# Fitting a minibinder to a DUF1203 domain

The surface covered by this binder is a patch of nonpolar and aromatic side chains, with several acidic residues around it. It belongs to a DUF1203 domain-containing protein from Pseudoalteromonas and draws on helices, strands and loops. The binder, a helical protein of 93 residues, lays its first helix across the patch. All structures and outcomes here come from computation, and no affinity has been measured.

Target sequence: MNTDFIIKALDLELFTPLMSLDQSALAAVDARWVYVDSVPGFPCRVSLVDAQVGERVMLVHFFHHDSTSPYRSSGPIFVREQAKTANLSVNEIPEVLSQRLLSLRGYSAHHDMLEAVSAQGEQVKGVIHQIFANPEIDYVHIHNASPGCYSCVAYRAESY

Starting binder: GFKRRSEVKRKKAQQQLRWLAQLIDYVAGKISPETLQELRSKHADAMKLLQELKELGFSSEAAKRIDIELKEKVRELKGKIKDLPEEIQRALQ

Modelled complex:
């Protein structure tokens, strides 16, 4: 079974409607700017790296699983004000995953969660391969385990 | 390939239209009734295209045309909302 995968960040272009809004308008979409005061602590979902002290990041509510499924879900994420969309190679693990305890959620093409596994970030590559060994798994959502927030998605490399 | 990339684009549009609806509601009491109706009409047009795509699936010529039209409608709506501070300033004169 080929279990090669590509991890995809959120595209910067997704956030263009929000980037020029003032604080009142941002609040209307459940978003705000936050100044980064520690590293790690503010993982960007566009660049897939932690933001640096002194940067401003957008804290925004995001529907990471927005399908017609009981598993539909949403939650807060950070996006750096000056982010460049990460472009990862096959089987490459981004920096923001390596330092954290993760929750991995394997979904079918019909958007049902078929597997859920906790993993240390240092072991996540092997865990993603193990999840994709089940041919019914179409994609894997990766969350930070303790705060629960969405991080990124892994797709089968052959499907992308 | 094509199916996956189309799925990603459609989900992006869906999320942006969600935020745009919230922004339209936020400005509803701050702009003219004519401007509000135009924004809501453009939003509804884009939502209709997204619903049509859910029914058609992928790879048909109709789906490809509607994907292009959806992208254009979302771009137009973003432009109208980006200009709202200017519209509000004029209304205050």
């Amino acid at each position: 079974m080929n279990t090669d995968f590509i991890i995809k960040a959120l595209d910067l272009e997704l956030f263009t409607p929000l980037m020029s809004l003032d604080q009142s308008a941002l609040a209307a979409v459940d978003a705000r700017w936050v100044y980064v005061d520690s590293v790690p602590g503010f993982p960007c979902r566009v660049s897939l790296v932690d933001a640096q002290v002194g940067e401003r990041v957008m804290l925004v509510h995001f529907f990471h699983h927005d399908s017609t499924s009981p598993y539909r879900s949403s939650g807060p994420i950070f996006v750096r004000e000056q982010a460049k969309t990460a472009n990862l190679s096959v089987n490459e693990i981004p920096e923001v995953l390596s330092q954290r305890l993760l929750s991995l959620r394997g979904y079918s093409a019909h958007h049902d969660m078929l597997e859920a596994v906790s993993a240390q970030g240092e072991q996540v590559k092997g865990v993603i391969h193990q999840i994709f060994a089940n041919p019914e798994i179409d994609y894997v959502h990766i969350h930070n385990a303790s705060p629960g927030c969405y991080s990124c998605v892994a797709y089968r490399a052959e499907s992308y | 390939g094509f199916k996956r990339r189309s799925e990603v684009k459609r989900k992006k549009a869906q999320q942006q239209l969600r935020w745009l609806a919230q922004l339209i509601d936020y400005v509803a009491g701050k702009i003219s009734p004519e401007t509000l109706q135009e924004l809501r009409s453009k939003h509804a047009d884009a939502m209709k295209l997204l619903q049509e795509l859910k029914e058609l699936g992928f790879s048909s010529e109709a789906a490809k045309r509607i994907d292009i039209e959806l992208k254009e409608k979302v771009r137009e709506l973003k432009g109208k909302i980006k200009d709202l501070p200017e519209e509000i300033q004029r209304a205050l004169q």

Each step makes one or more substitutions in the running best and is compared with it. Substitutions are always in the binder, and target residues are identified as such.

## Helix 1 and the acidic patches

Step 1. Is binding better after K12E, or not?

Prediction: better, yes. In helix 1, K12 forms salt bridges with target D11 and E13 and rests against target L14. Glutamate keeps the L14 contact but loses the bridges and puts a negative charge near D11. That would normally be a penalty, so the contacts do not explain the gain. K12E is carried forward.

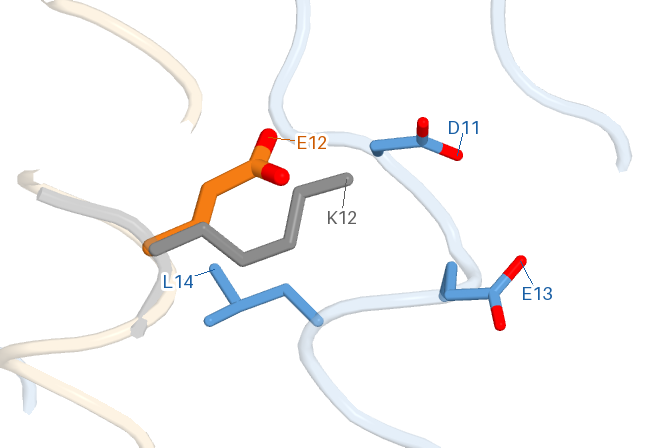
K12E beside target D11, E13 and L14, with the old side chain gray, the new one orange and target residues blue. Only one of the repeated predictions is pictured each time, with dashes for its possible hydrogen bonds; the discussion ignores those that don't recur across predictions.

Step 2. Would swapping the running best for K11R/E12D/Q15Y/Q22R improve binding?

Prediction: no, a setback. R11 loses the lysine's hydrogen bond to target S67, while D12 still meets target L14. Y15 lies against target F15, F62 and F63, moving its hydrogen bond from the target's F63 backbone to that of H61. R22 forms a salt bridge with target D30. The binder shifts, and its Q16 loses hydrogen bonds to the target backbone. The bulky tyrosine may displace the helix, but no substitution is isolated.

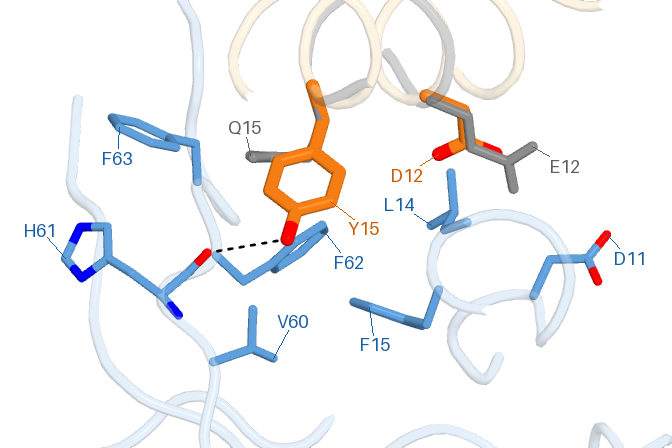
Q15Y and E12D near target D11, L14, F15, H61, F62 and F63.

Step 3. Assume P33E is introduced. Is binding expected to drop?

Prediction: no, it stays level. This position is in helix 2, where neither proline nor glutamate makes lasting contact with the target. The added charge presumably has nothing to act on, and P33 stays.

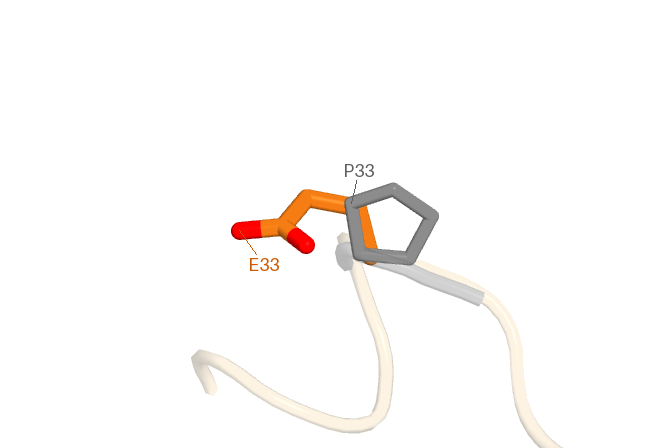
P33E, with no target residue close enough to be drawn.

Step 4. Would dropping Q14K from the panel mean missing a better binder?

Prediction: no, it binds about the same. Q14 hydrogen-bonds to both the side chain and backbone of target D66. Lysine stays against that residue and makes a salt bridge instead. One polar attachment seems to be worth about as much as the other, and Q14 stays.

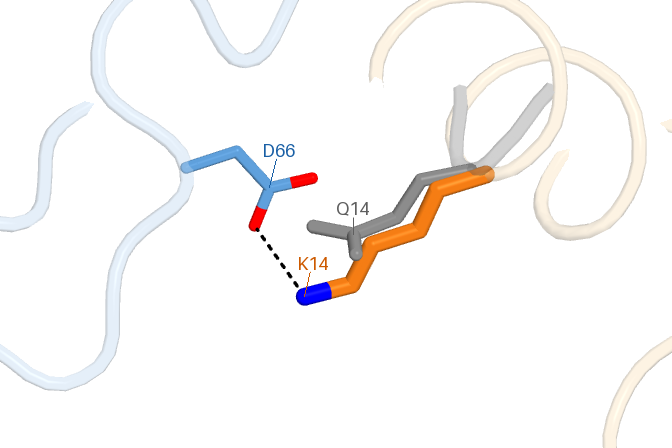
Q14K beside target D66.

Step 5. Does G1S make binding better?

Prediction: not better; unchanged. At the binder's N-terminus, glycine forms backbone hydrogen bonds with target S159 and Y160. Serine bonds to the same stretch of backbone, so its hydroxyl appears to add little. The running best keeps G1.

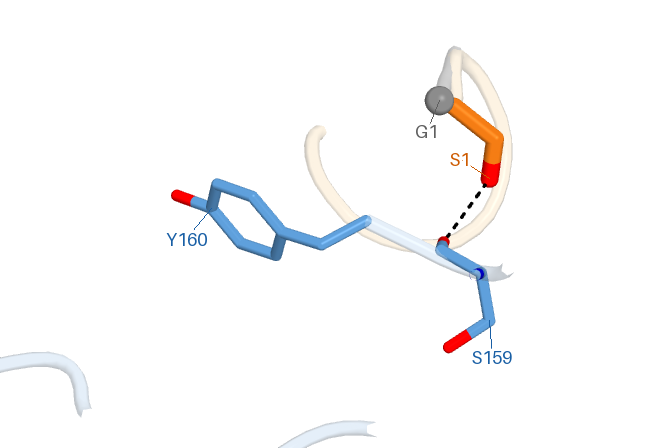
G1S next to target S159 and Y160.

## Along the length of helix 1

Step 6. Would replacing the running best with the R18W variant be an improvement?

Prediction: no, binding is weaker. R18 lies against target F63 and pairs its charge with target D66. Tryptophan keeps F63 and reaches target V29 and D30, but cannot form the salt bridge. The binder shifts, breaking hydrogen bonds from its G1, R4 and Q14. The site probably suits a flexible, positive side chain better than a rigid ring, and R18 stays.

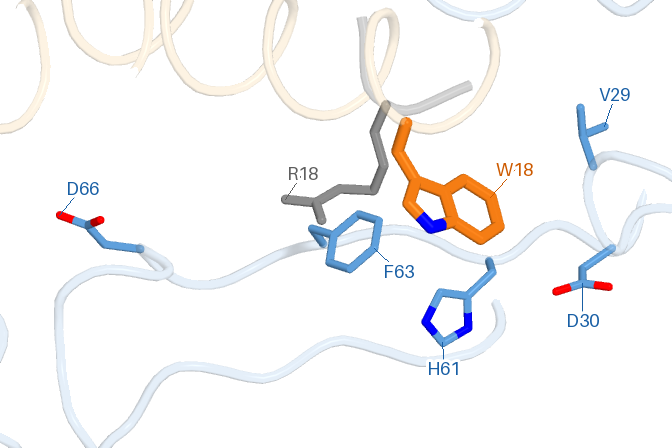
R18W among target V29, D30, H61, F63 and D66.

Step 7. Suppose R5L/E12S/R18S/L23E is introduced. Is binding expected to fall?

Prediction: yes, sharply. The variant has no reliable placement on the target, so only the old contacts can guide us. R5 merely grazes target Y160, and E12 rests on target L14. Serine at 18 removes the charge that pairs with target D66, while glutamate at 23 brings a charge to a leucine site facing target L21, A25 and V29. These last two are plausible causes, though neither is tested alone.

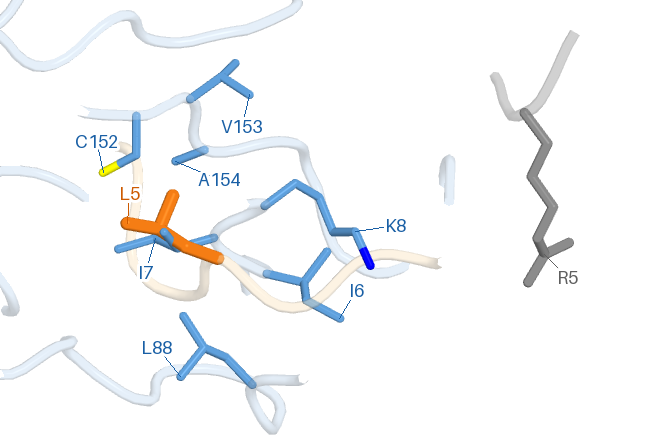
R5L, with the variant laid onto the earlier design's pose, near target I6, I7, K8, C152, V153 and A154.

Step 8. If R4H is left off the panel, is a better binder lost?

Prediction: no, binding is much the same. Near the start of helix 1, R4 forms a salt bridge with target D138 and lies against target Y155 and Y160. Histidine hydrogen-bonds to D138 and keeps both tyrosine contacts. Binder K3 takes over the salt bridge, which may compensate for the lost charge. R4 stays.

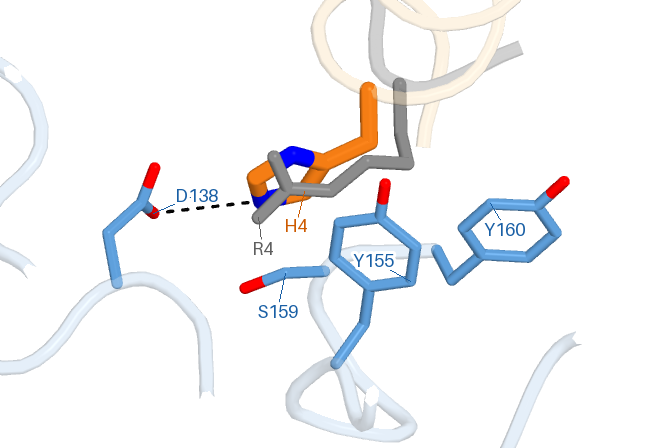
R4H among target D138, Y155, S159 and Y160.

Step 9. Is binding stronger after R4L/Q14N/W19V/Y26F, or not?

Prediction: not. It is far weaker, with no dependable model of the complex. W19 normally sits among target L14, F15, L18, V29 and V60, and valine is probably too small to fill that space. Leucine at 4 cannot pair with target D138, asparagine at 14 has less reach toward target D66, and phenylalanine at 26 removes a hydroxyl near target S24. Losing the tryptophan is a likely cause, but the effects cannot be separated.

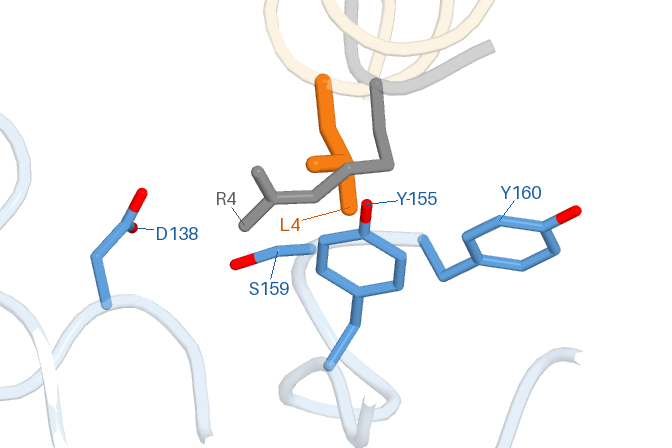
R4L near target D138, Y155, S159 and Y160.

Step 10. Would trading the running best for Y26I help?

Prediction: no, a setback. At the far end of helix 1, the tyrosine ring spreads over target S24, A25 and A28. Isoleucine reaches only A28, and binder Q14 also loses some contact with target D66. These small target residues seem to be covered better by a broad ring than by a short, branched side chain. Y26 stays.

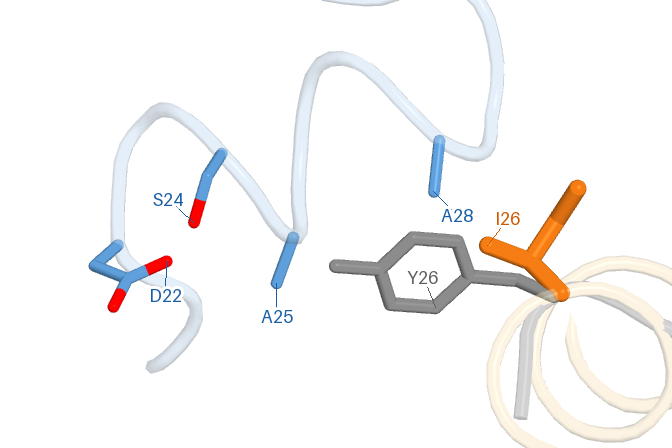
Y26I beside target D22, S24, A25 and A28.

Step 11. With R4M/Q16N/W19I/K78V in place, is binding expected to drop?

Prediction: yes, steeply, and no credible pose is found. Methionine at 4 gives up the charge facing target D138. Asparagine shortens Q16, which hydrogen-bonds to the backbone of target E13 and L14. Valine replaces K78, which touches target P17 from helix 3, and isoleucine shrinks the central W19. As in step 9, positions 4 and 19 change together, so the need for tryptophan remains an inference.

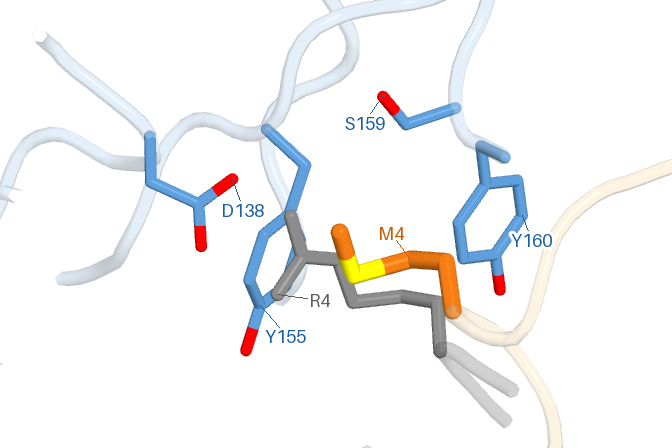
R4M near target D138, Y155, S159 and Y160.

## Where helices 1 and 3 meet the target

Step 12. Would setting aside G1S/Q22R/K78I/P85I mean missing a better binder?

Prediction: yes, keep it; it binds better. R22 turns the glutamine's hydrogen bond with target D30 into a salt bridge and also bonds to the backbone of target A28. In helix 3, I78 covers target T16 as well as P17, and I85 meets target L21 and A25, where proline had no lasting contact. Binder K82 joins in at target T16 and P17, while S1 keeps the terminal hydrogen bonds.

Nonpolar contact from helix 3 plausibly widens the interface. Still, the credit belongs to the set: G1S alone made no clear difference, and Q22R also appeared in the weaker variant of step 2. All four are carried forward.

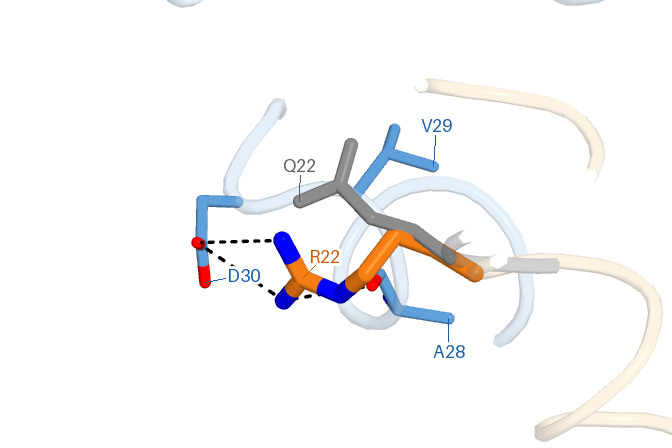
Q22R beside target A28, V29 and D30.

Step 13. Is binding better after R5I/K11Y/E12P/Q15M?

Prediction: no, it is worse. I5 gains contact with target Y155 and Y160, but Y11 loses the lysine's hold on target D66, and P12 only brushes target L14. M15 lies against target F62 and F63 without the glutamine's hydrogen bond to the target backbone. Proline may also distort helix 1, since it cannot donate a backbone hydrogen bond. Any of these could contribute, and none is kept.

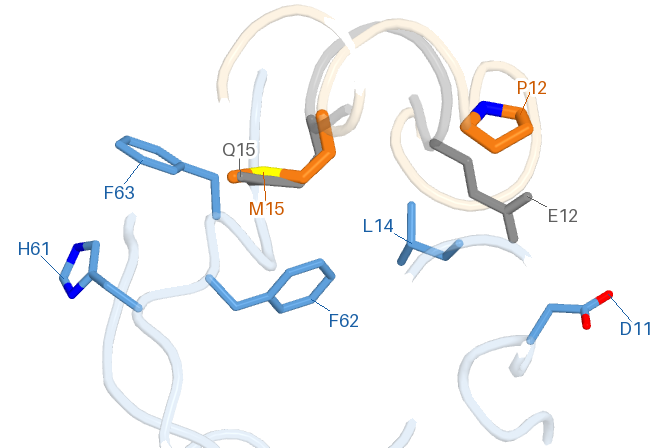
Q15M and E12P near target D11, L14, H61, F62 and F63.

Step 14. Would swapping the running best for E12W improve binding?

Prediction: no, it is a lateral change. Tryptophan removes the like charge near target D11, rests on target E13 and L14, and hydrogen-bonds to the E13 backbone. Meanwhile binder Q16 loses its own bond to that backbone and its packing against target L14 and P17. The gains and losses may cancel. E12 stays, although a negative charge appears unnecessary here.

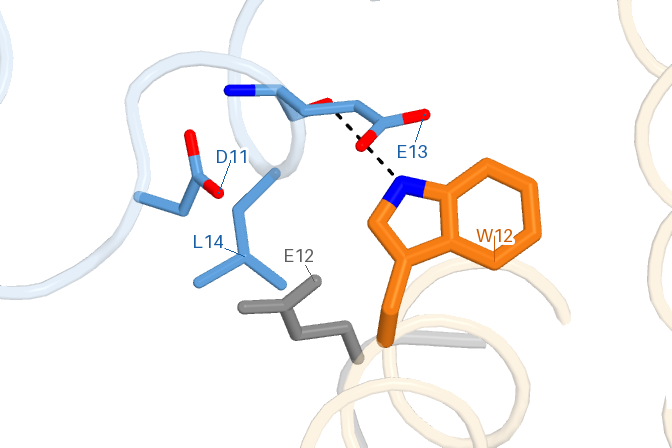
E12W beside target D11, E13 and L14.

Step 15. Assume S1I is introduced. Is binding expected to weaken?

Prediction: no, it holds level. Isoleucine gives up the hydrogen bonds to target S159 and Y160 and leans against Y160 instead. With glycine, serine and isoleucine all tolerated, this terminal position seems undemanding. S1 stays.

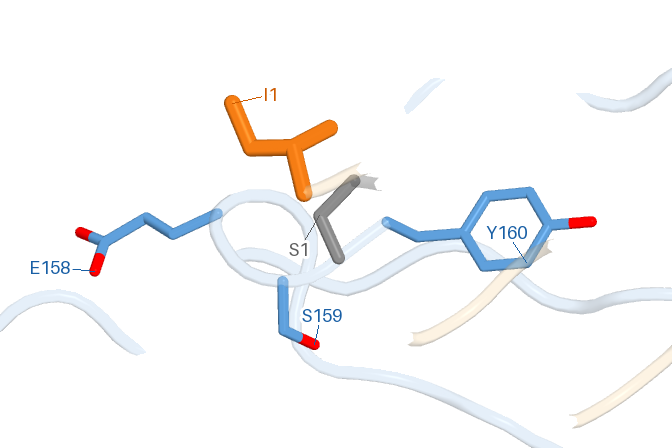
S1I near target E158, S159 and Y160.

Step 16. Would dropping R5N/R18K/L20G/L23A from the panel cost us a better binder?

Prediction: no, drop it; binding declines greatly. K18 preserves the arginine's contacts with target F63 and D66, and N5 gives up only a glancing contact. A23, however, scarcely reaches the target, where leucine packed against target L21 and V29. G20 loses a light touch on target P17, and glycine tends to destabilize helices. Binder Q16 and R22 also lose hydrogen bonds. Removing the two leucines is the likeliest explanation, though it is not isolated.

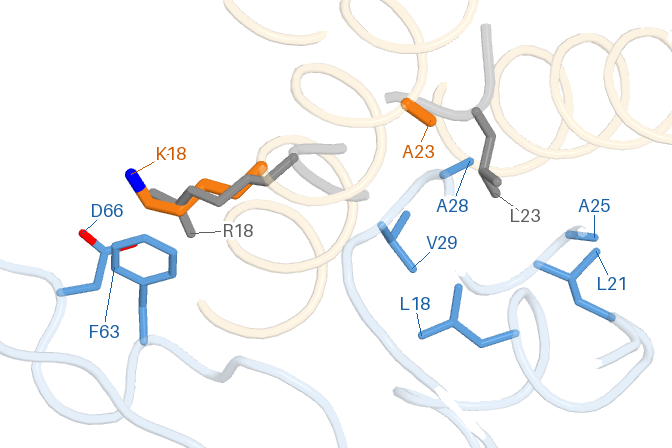
L23A and R18K near target L18, L21, A25, A28, V29, F63 and D66.

## The whole interface

The best design overall comes from step 12 and carries G1S/K12E/Q22R/K78I/P85I. Its interface is modelled with confidence, and it is predicted to bind far better than the starting design.

Final binder: SFKRRSEVKRKEAQQQLRWLARLIDYVAGKISPETLQELRSKHADAMKLLQELKELGFSSEAAKRIDIELKEKVRELIGKIKDLIEEIQRALQ

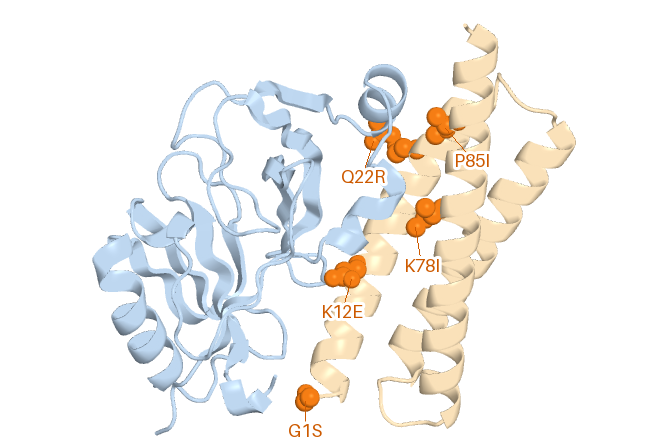
The final complex, with the target pale blue, the binder pale orange and the side chains that differ from the start shown as orange spheres.

The predictions favor a nonpolar center on helix 1: a large aromatic residue at 19 among target L14, F15, L18, V29 and V60, leucine at 23 against target L21 and V29, and tyrosine at 26 over target S24, A25 and A28. The best design extends this with isoleucines at 78 and 85 in helix 3. Only the preference at 26 rests on a single substitution.

Around that center, the models favor polar or positive partners for the target's acids: arginine or histidine at 4 for D138, glutamine or lysine at 14 and arginine at 18 for D66, and possibly arginine at 22 for D30. Binder Q15 and Q16 add hydrogen bonds to the target backbone. Charge matching has limits, since glutamate at 12 outperforms lysine despite its acidic neighbors. Binder positions 1 and 33 look tolerant.

The predictions argue against tryptophan at 18 and isoleucine at 26. On the less direct evidence of combined substitutions, they also discourage shrinking 19 or 23, placing a charge at 23, and putting proline or glycine inside helix 1.